Scientist: How does a nanobody grip a sheet that mixes greasy side chains with charged ones? It has to cover the first kind without stranding the second away from water. Our target is the small ribosomal subunit protein bS6, from Gammaproteobacteria.

Target sequence: MKHYEIVFLVHPDRKNQLATMIQNYKKIIESDGGQIHRLEDWGKRQLAYLINKVHKANYSLMNIECTKDALNKLTTSFRFNDAIIRYLIIKVNEPITAMSSILNKEQDLKKLPKINKYENKN

Starting nanobody: DVQLVESGGGVVQPGGSLRLSCVASGYIDGIYYMGWYRQAPGKEREKVAHITIGGSIEYADSAKGRFTISRDESKNTVYLQMNSLRPEDTAAYYCRAFDVLNWRNYWGQGTLVTVSS

The two are predicted to dock like this:
């Protein structure tokens, strides 16, 4: 088995489907003896430009351990789901279970991604 | 939007060590992933190592056991400690960052590493 870190973006109008999506992904991953080591909801965030005609998306992070076959099924699920705007899959060497720094900073700095976007690229 | 500046390259003998640095500046709130790539003359650019803000790390097979990637979040800096250098490590080394708010890659201008006697 190998380890992956995945960020996926859900259409803001489809956030109500997120819990069902997560349950489906969990089933795919666990079917071959994998597991989810970390799962975080990063909430709705402002995009820097339009993606699929929206300016916001719900960001989710998961760290998984799975077979290559389970990863292929997961990727297929992402591709067939029009609620998924973008996804990024990164291979990693070891499991991660600790809360990410972005989730901690978001509680203290919730407005800064928008403020930084609007303040300054000049 | 994001500027990446590499430093620490140079000329070393086989078996030597170098420490590369990549400093990120500008609109960096969305940077999720930083990593090192290298390109020798006439070859394709290849990944050496990456690190995410969540602390997840991967090394290419050629780097395992010899190279260590680390991050100093307070300085927005990623390091690559390269030990036991070989002539085949000679390349331009590039820093890459991926921004998940922009969905964009950013690249530095590169720093040259030469391993020769």
């Amino acid at each position: 088995m190998k380890h992956y870190e995945i960020v996926f973006l859900v259409h803001p109008d489809r956030k109500n489907q997120l819990a069902t999506m997560i349950q489906n992904y969990k089933k795919i991953i666990e079917s071959d003896g994998g597991q989810i080591h970390r799962l975080e909801d990063w909430g709705k965030r402002q995009l820097a430009y339009l993606i699929n005609k929206v300016h916001k998306a719900n960001y989710s992070l998961m760290n998984i351990e799975c077979t290559k076959d389970a990863l292929n099924k997961l990727t297929t699920s992402f591709r067939f789901n029009d609620a998924i705007i973008r996804y990024l899959i990164i291979k990693v060497n070891e499991p991660i279970t600790a809360m990410s720094s972005i989730l901690n900073k978001e509680q203290d700095l919730k407005k800064l991604p928008k403020i930084n976007k609007y303040e300054n690229k000049n | 939007d994001v500027q990446l500046v590499e430093s620490g390259g140079g000329v070393v003998q086989p078996g030597g060590s170098l420490r590369l640095s990549c400093v990120a500046s500008g609109y960096i709130d969305g940077i999720y992933y930083m990593g090192w790539y290298r390109q020798a003359p006439g070859k394709e650019r290849e990944k050496v190592a990456h690190i995410t803000i969540g602390g997840s790390i991967e090394y290419a097979d050629s780097a395992k056991g010899r190279f260590t990637i680390s991050r100093d979040e307070s300085k927005n800096t990623v390091y690559l400690q390269m030990n036991s250098l070989r002539p085949e490590d000679t390349a331009a080394y590039y820093c890459r960052a991926f921004d998940v708010l922009n969905w964009r890659n950013y690249w530095g201008q590169g720093t040259l590493v030469t391993v020769s006697s």

Colleague: Every structure here, and every gain, loss or neutral effect, is a computational estimate, not a measurement. Numbering runs sequentially along each chain, with no antibody scheme.

Scientist: The first trial is N102V, in the binder's CDR3. What happens?

Colleague: Predicted affinity falls. The asparagine rests against target A48, and its backbone hydrogen-bonds to target Y49. With valine, the complex cannot be placed reliably. Branching close to the backbone may suit this loop poorly, and the change is dropped.

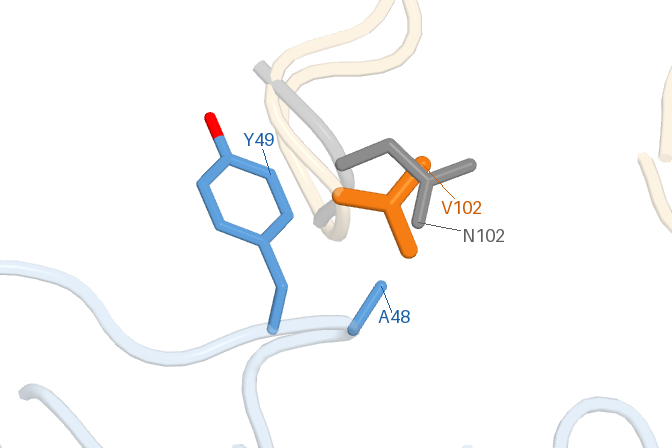
N102V on the earlier pose, near target A48 and Y49, with the old side chain gray, the new one orange and target residues blue. Each close-up shows one of several predicted models, with close polar atoms joined by dashes; a bond that most other predictions lack is treated as absent in the text.

Scientist: What about Y27M+S56Y, in CDR1 and CDR2?

Colleague: That is a large predicted gain, and both changes are kept. Binder S56 hydrogen-bonded to target E5 and N63 and touched V92, whereas tyrosine lies against target K91 and V92. Position 27 goes from grazing target P113 to having no regular partner. The nanobody also resettles, and its D29 forms a salt bridge with target K105. The ring's broader surface plausibly helps, but neither change is tested alone.

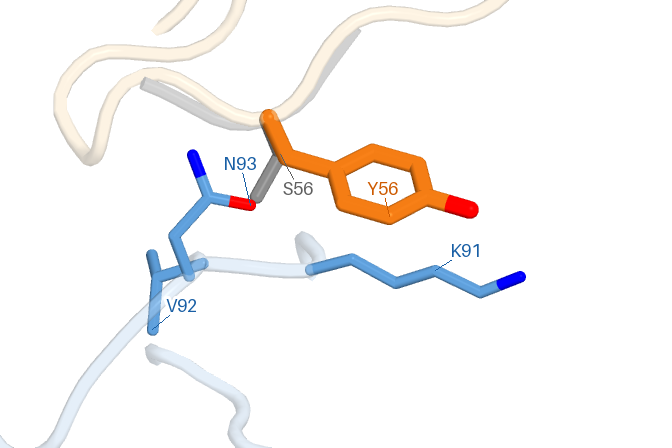
S56Y beside target K91, V92 and N93, with the two binders superimposed.

Scientist: And T52R+R104V, in CDR2 and CDR3?

Colleague: Predicted affinity drops sharply. Binder T52 sat against target I90 and hydrogen-bonded to the K91 backbone, while binder R104 leaned on target Y49. No dependable pose emerges for the variant. Arginine may crowd the strand, or valine may be too short to reach Y49.

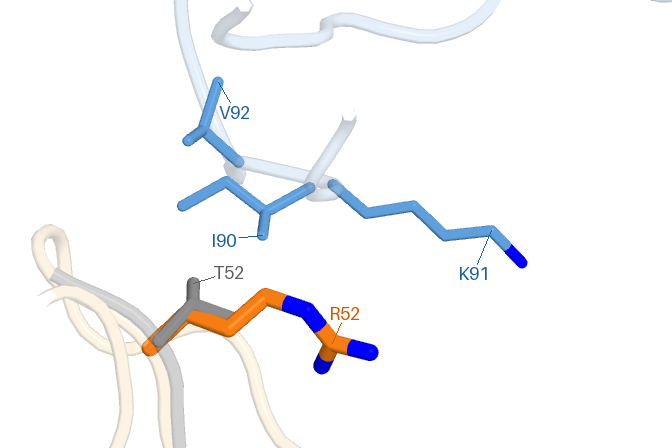
T52R on the earlier pose, near target I90, K91 and V92.

Scientist: How does I53P+I57T+E58D fare, all in CDR2?

Colleague: It is predicted to strengthen binding and becomes the best design so far. Binder I57 had no consistent contact, but T57 hydrogen-bonds to target N93, backbone to backbone. D58 forms a salt bridge with target K91, which the longer glutamate only brushed. Position 53 stays peripheral. As the nanobody repositions, its Y33 takes over from Y32 in bonding to target E5, and the D29 salt bridge goes. CDR2 may fit the sheet's edge better, though the credit belongs to the set.

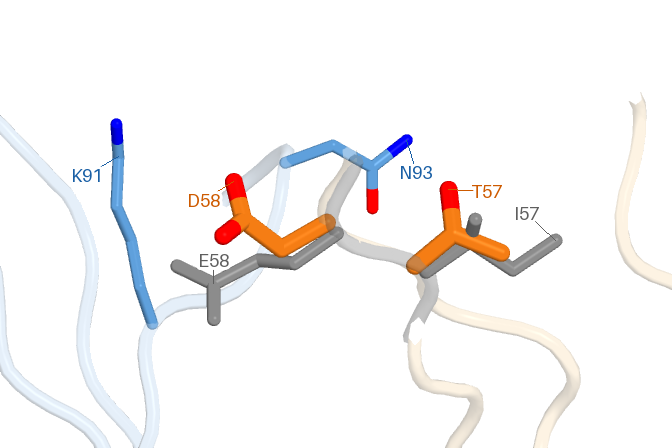
I57T and E58D beside target K91 and N93, with the two binders superimposed.

Scientist: What does P53F+T57L do in that same loop?

Colleague: Predicted affinity is much lower. Phenylalanine only skims target S101, as proline did, while leucine loses the hydrogen bonds to target N93 and the binder moves. Those bonds used the binder's backbone, so the side chains may matter by shaping the loop.

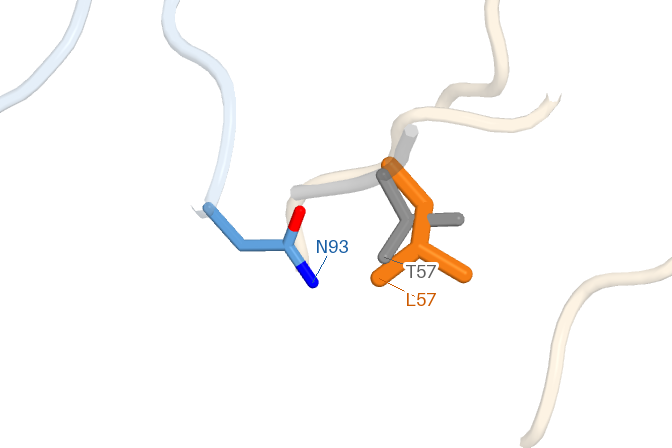
T57L near target N93.

Scientist: Take T52S+W103F, in CDR2 and CDR3.

Colleague: It is predicted to be very damaging. Phenylalanine keeps the tryptophan's contacts with target V7, L9, R86, Y87 and L88, and its backbone bond to Y49. Position 52 touches only lightly either way, and binder Y56 loses target V92. Smaller side chains may fill the space less well, but the contacts hardly explain so large an effect.

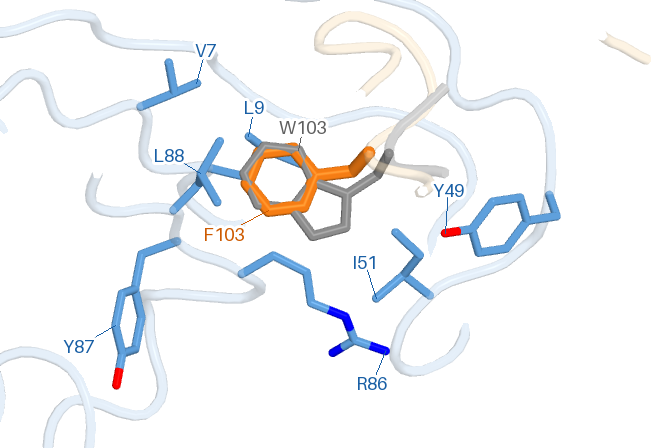
W103F among target V7, L9, R86, Y87 and L88.

Scientist: And Y56F+D58N+R104Y, across the same loops?

Colleague: A large predicted loss follows. Binder F56 touches target V92, E94 and I96, just as tyrosine did. Neutral N58 stays against target K91 without the salt bridge, and Y104 gives up the arginine's contact with target Y49. These effects cannot be separated here.

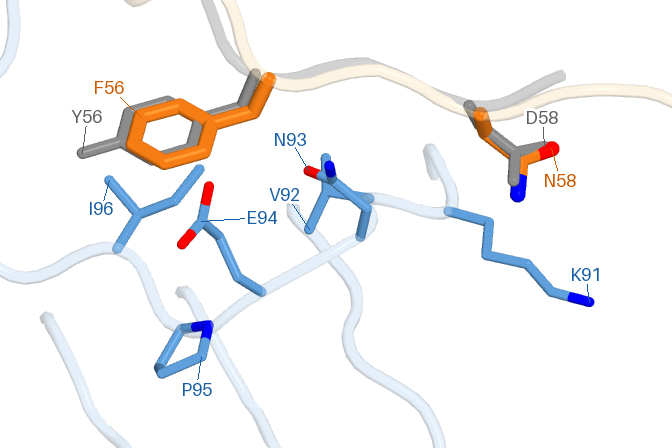
Y56F and D58N near target K91, V92, E94 and I96.

Scientist: What about Y33W+N102V, in CDR1 and CDR3?

Colleague: Predicted affinity falls steeply. Binder Y33 hydrogen-bonded to target E5 and covered V7, L88 and I90, while binder N102 touched target A48. The variant's placement is uncertain. Tryptophan is bulkier and lacks the hydroxyl, but N102V was already unfavorable alone, so the blame is unclear.

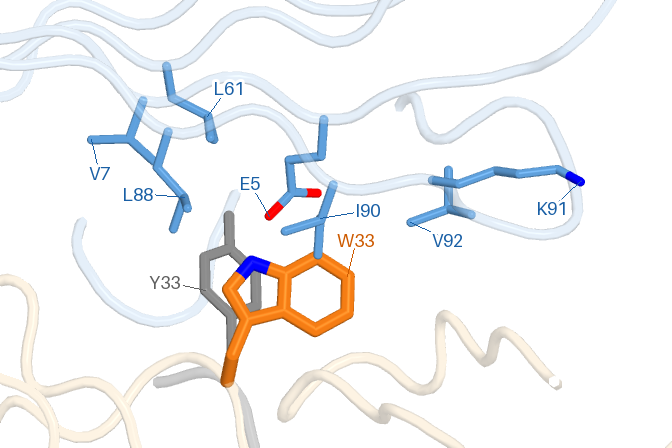
Y33W on the earlier pose, near target E5, V7, L88 and I90.

Scientist: How about I28T alone, in CDR1?

Colleague: It is predicted to be advantageous and is carried forward. Neither side chain makes lasting contact with the target. Elsewhere, binder I31 gains target I102, and binder L101 settles against target W42 and Y59. Binder Y32 leaves target W42 and I102, and T57 loosens its hydrogen bonding to target N93. The effect looks indirect, perhaps through a more polar residue adjusting the loop.

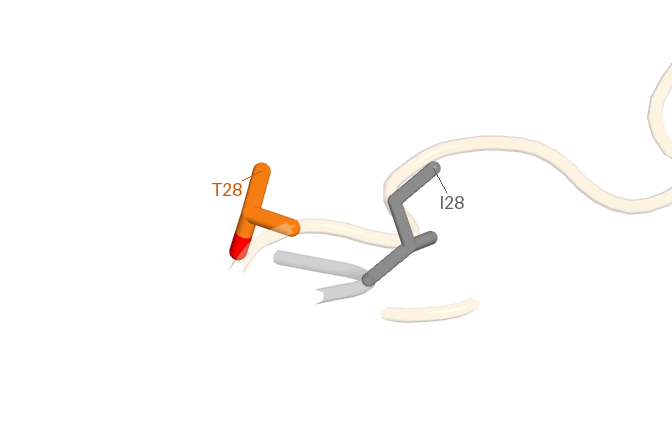
I28T, with no target residue close enough to draw.

Scientist: What comes of D58T+F98Y+V100T, in CDR2 and CDR3?

Colleague: It is predicted to weaken binding greatly. Binder D58 paired with target K91, while F98 and V100 covered target L88 and V7. The variant has no trustworthy pose. Adding hydroxyls over greasy residues could be costly, though that is only an inference.

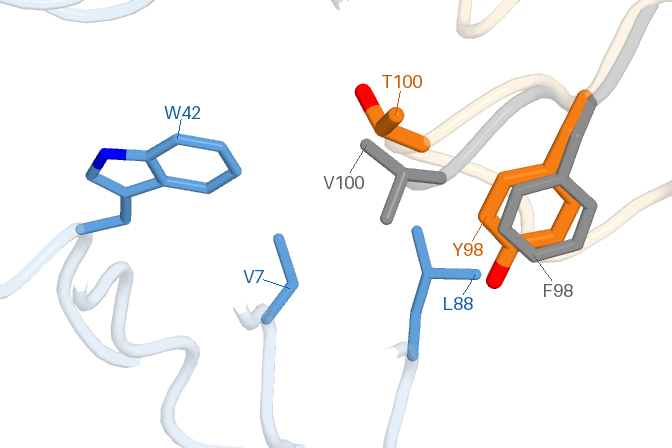
V100T and F98Y on the earlier pose, near target V7, W42 and L88.

Scientist: And Y33R+H50Q, in CDR1 and CDR2?

Colleague: Predicted affinity is far lower. Binder Y33 bonded to target E5 beside L88 and I90, and binder H50 lay on I90 and bonded to the target's K91 backbone. The new arrangement is unresolved. Arginine could in principle pair with E5, but both changes remove a flat ring from a hydrophobic surface.

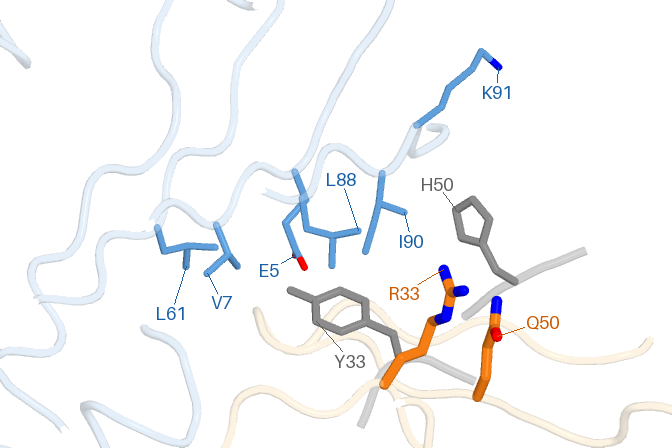
Y33R and H50Q near target E5, L88, I90 and K91.

Scientist: What does Y33I do by itself?

Colleague: It brings a large predicted loss, again with no reliable pose. Isoleucine is hydrophobic enough for target L88 and I90, but has no ring and cannot hydrogen-bond to E5. This isolates binder position 33 and suggests that greasiness alone is insufficient there.

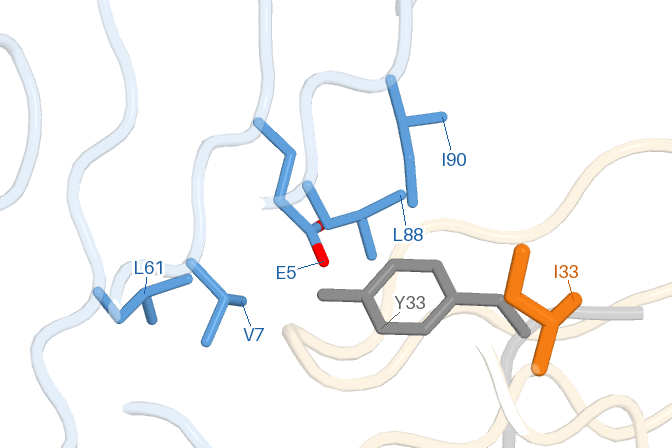
Y33I near target E5, L88 and I90.

Scientist: Then Y33H+H50Y+V100M, with a change in each CDR?

Colleague: Predicted affinity falls a long way, and the binder's position is unclear. Histidine has a polar ring but may not reach target E5 as tyrosine did. The larger residues at binder positions 50 and 100 might also crowd target I90 and V7, which their predecessors touched.

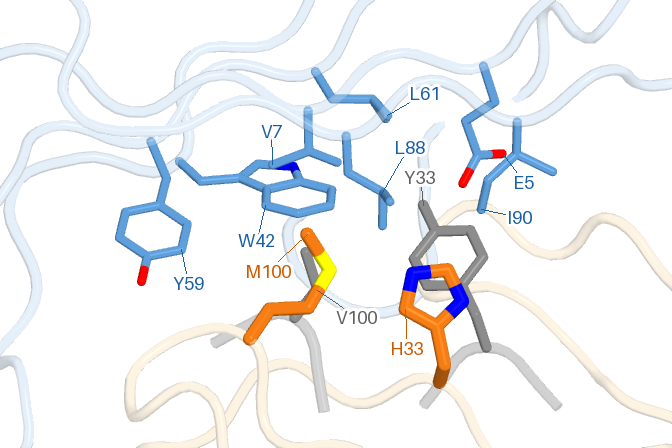
Y33H and V100M near target E5, V7, L88 and I90.

Scientist: What about G30R, in CDR1?

Colleague: It is predicted to be tolerated, with no real gain, so glycine stays. Glycine had no regular partner, and arginine only grazes target K105, while binder W103 picks up target V7. The position seems to lie at the interface's margin.

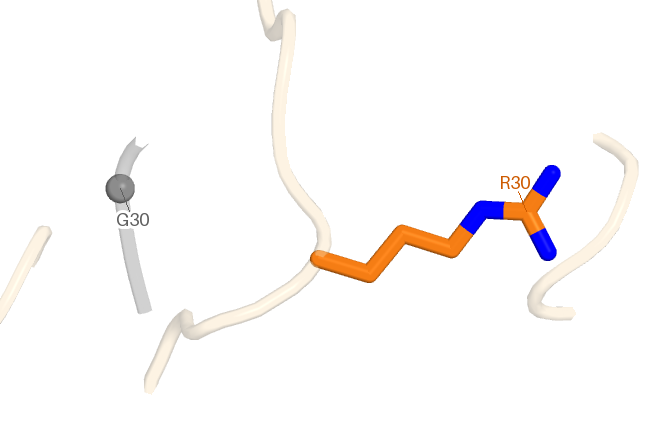
G30R with the two binders superimposed and no target residue close enough to draw.

Scientist: How does M27Y+P53R+Y56N turn out, in CDR1 and CDR2?

Colleague: It is predicted to be strongly damaging. Binder position 27 stays out of contact. R53 reaches target I102 but brings its positive charge close to K105. N56 trades the ring's contact with target E94 for V92 and a hydrogen bond to E5, keeping I96. The binder reorients, with Y32 replacing Y33 at target E5. Repulsion and the missing ring could both contribute.

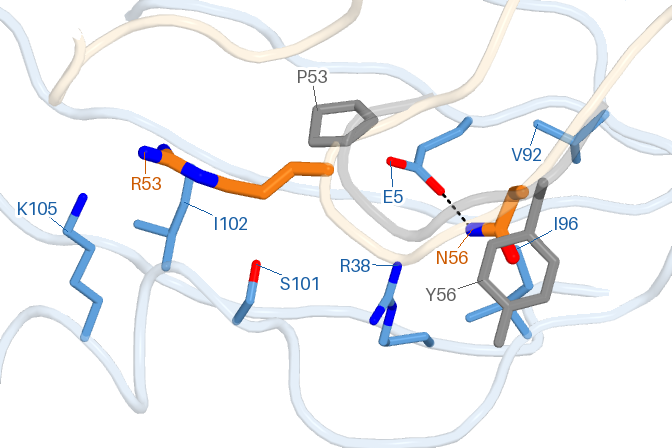
Y56N and P53R near target E5, V92, I96, I102 and K105.

Scientist: And I31S+Y56F+L101Y, again spanning the CDRs?

Colleague: Predicted affinity drops markedly. Binder S31 still touches target I102, and F56 still meets target E94 and I96. Binder Y101 gains a hydrogen bond to target R45 but abandons the leucine's packing against target W42 and Y59. The new bond may not repay that hydrophobic cover, although the other changes could matter too.

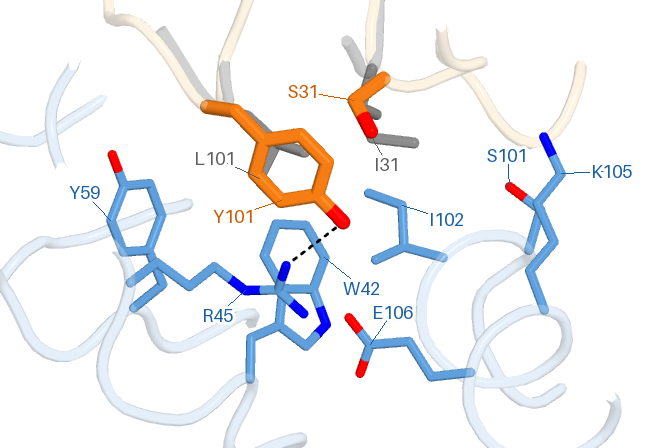
L101Y and I31S near target W42, R45, Y59 and I102.

Scientist: What happens with D58Y, in CDR2?

Colleague: Predicted affinity is about the same, so aspartate stays. Tyrosine rests against target K91 without a salt bridge, and binder K64 no longer sits near that like charge. Binder T57 bonds differently to target N93, and I31 loses target I102. The salt bridge appears replaceable, perhaps by a ring lying along the lysine.

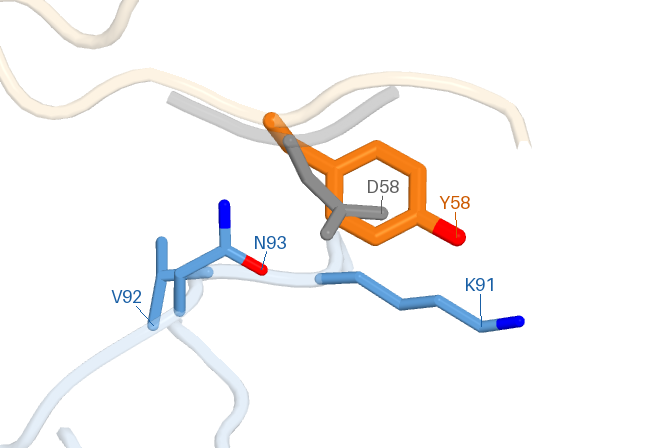
D58Y beside target K91, V92 and N93.

Scientist: Which design is best overall?

Colleague: The one carrying Y27M+I28T+I53P+S56Y+I57T+E58D. Its predicted affinity is far higher than the starting design's, and its interface is modelled with confidence.

Final sequence: DVQLVESGGGVVQPGGSLRLSCVASGMTDGIYYMGWYRQAPGKEREKVAHITPGGYTDYADSAKGRFTISRDESKNTVYLQMNSLRPEDTAAYYCRAFDVLNWRNYWGQGTLVTVSS

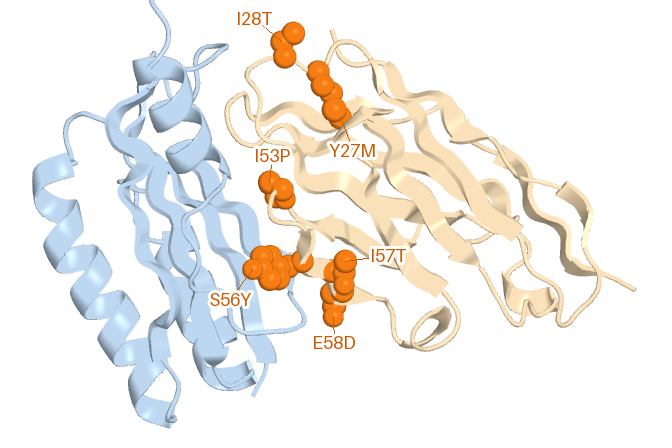
The final complex, with the target pale blue, the binder pale orange and side chains that differ from the start as orange spheres.

Scientist: So what does this target want from a binder?

Colleague: The predictions favor hydrophobic cover for the sheet, with well-placed polar partners. The clearest case is tyrosine at binder position 33, covering target L88 and I90 while bonding to E5. In CDR3, they favor hydrophobic F98, V100, L101 and W103 over target L88, V7, W42 and L9 respectively, with N102 and R104 beside target A48 and Y49. In CDR2, they favor H50 and a compact T52 against the sheet, Y56 against target E94 and I96, T57 at the target's N93 backbone, and aspartate or tyrosine at 58 beside target K91. Away from the contacts, threonine beats isoleucine at binder position 28.

They argue against isoleucine at binder position 33 and valine at 102. More tentatively, since the evidence comes from combined changes, avoid other replacements of binder Y33, a smaller ring at 103, loss of the tyrosine at 56, and added polar groups over the target's hydrophobic patch.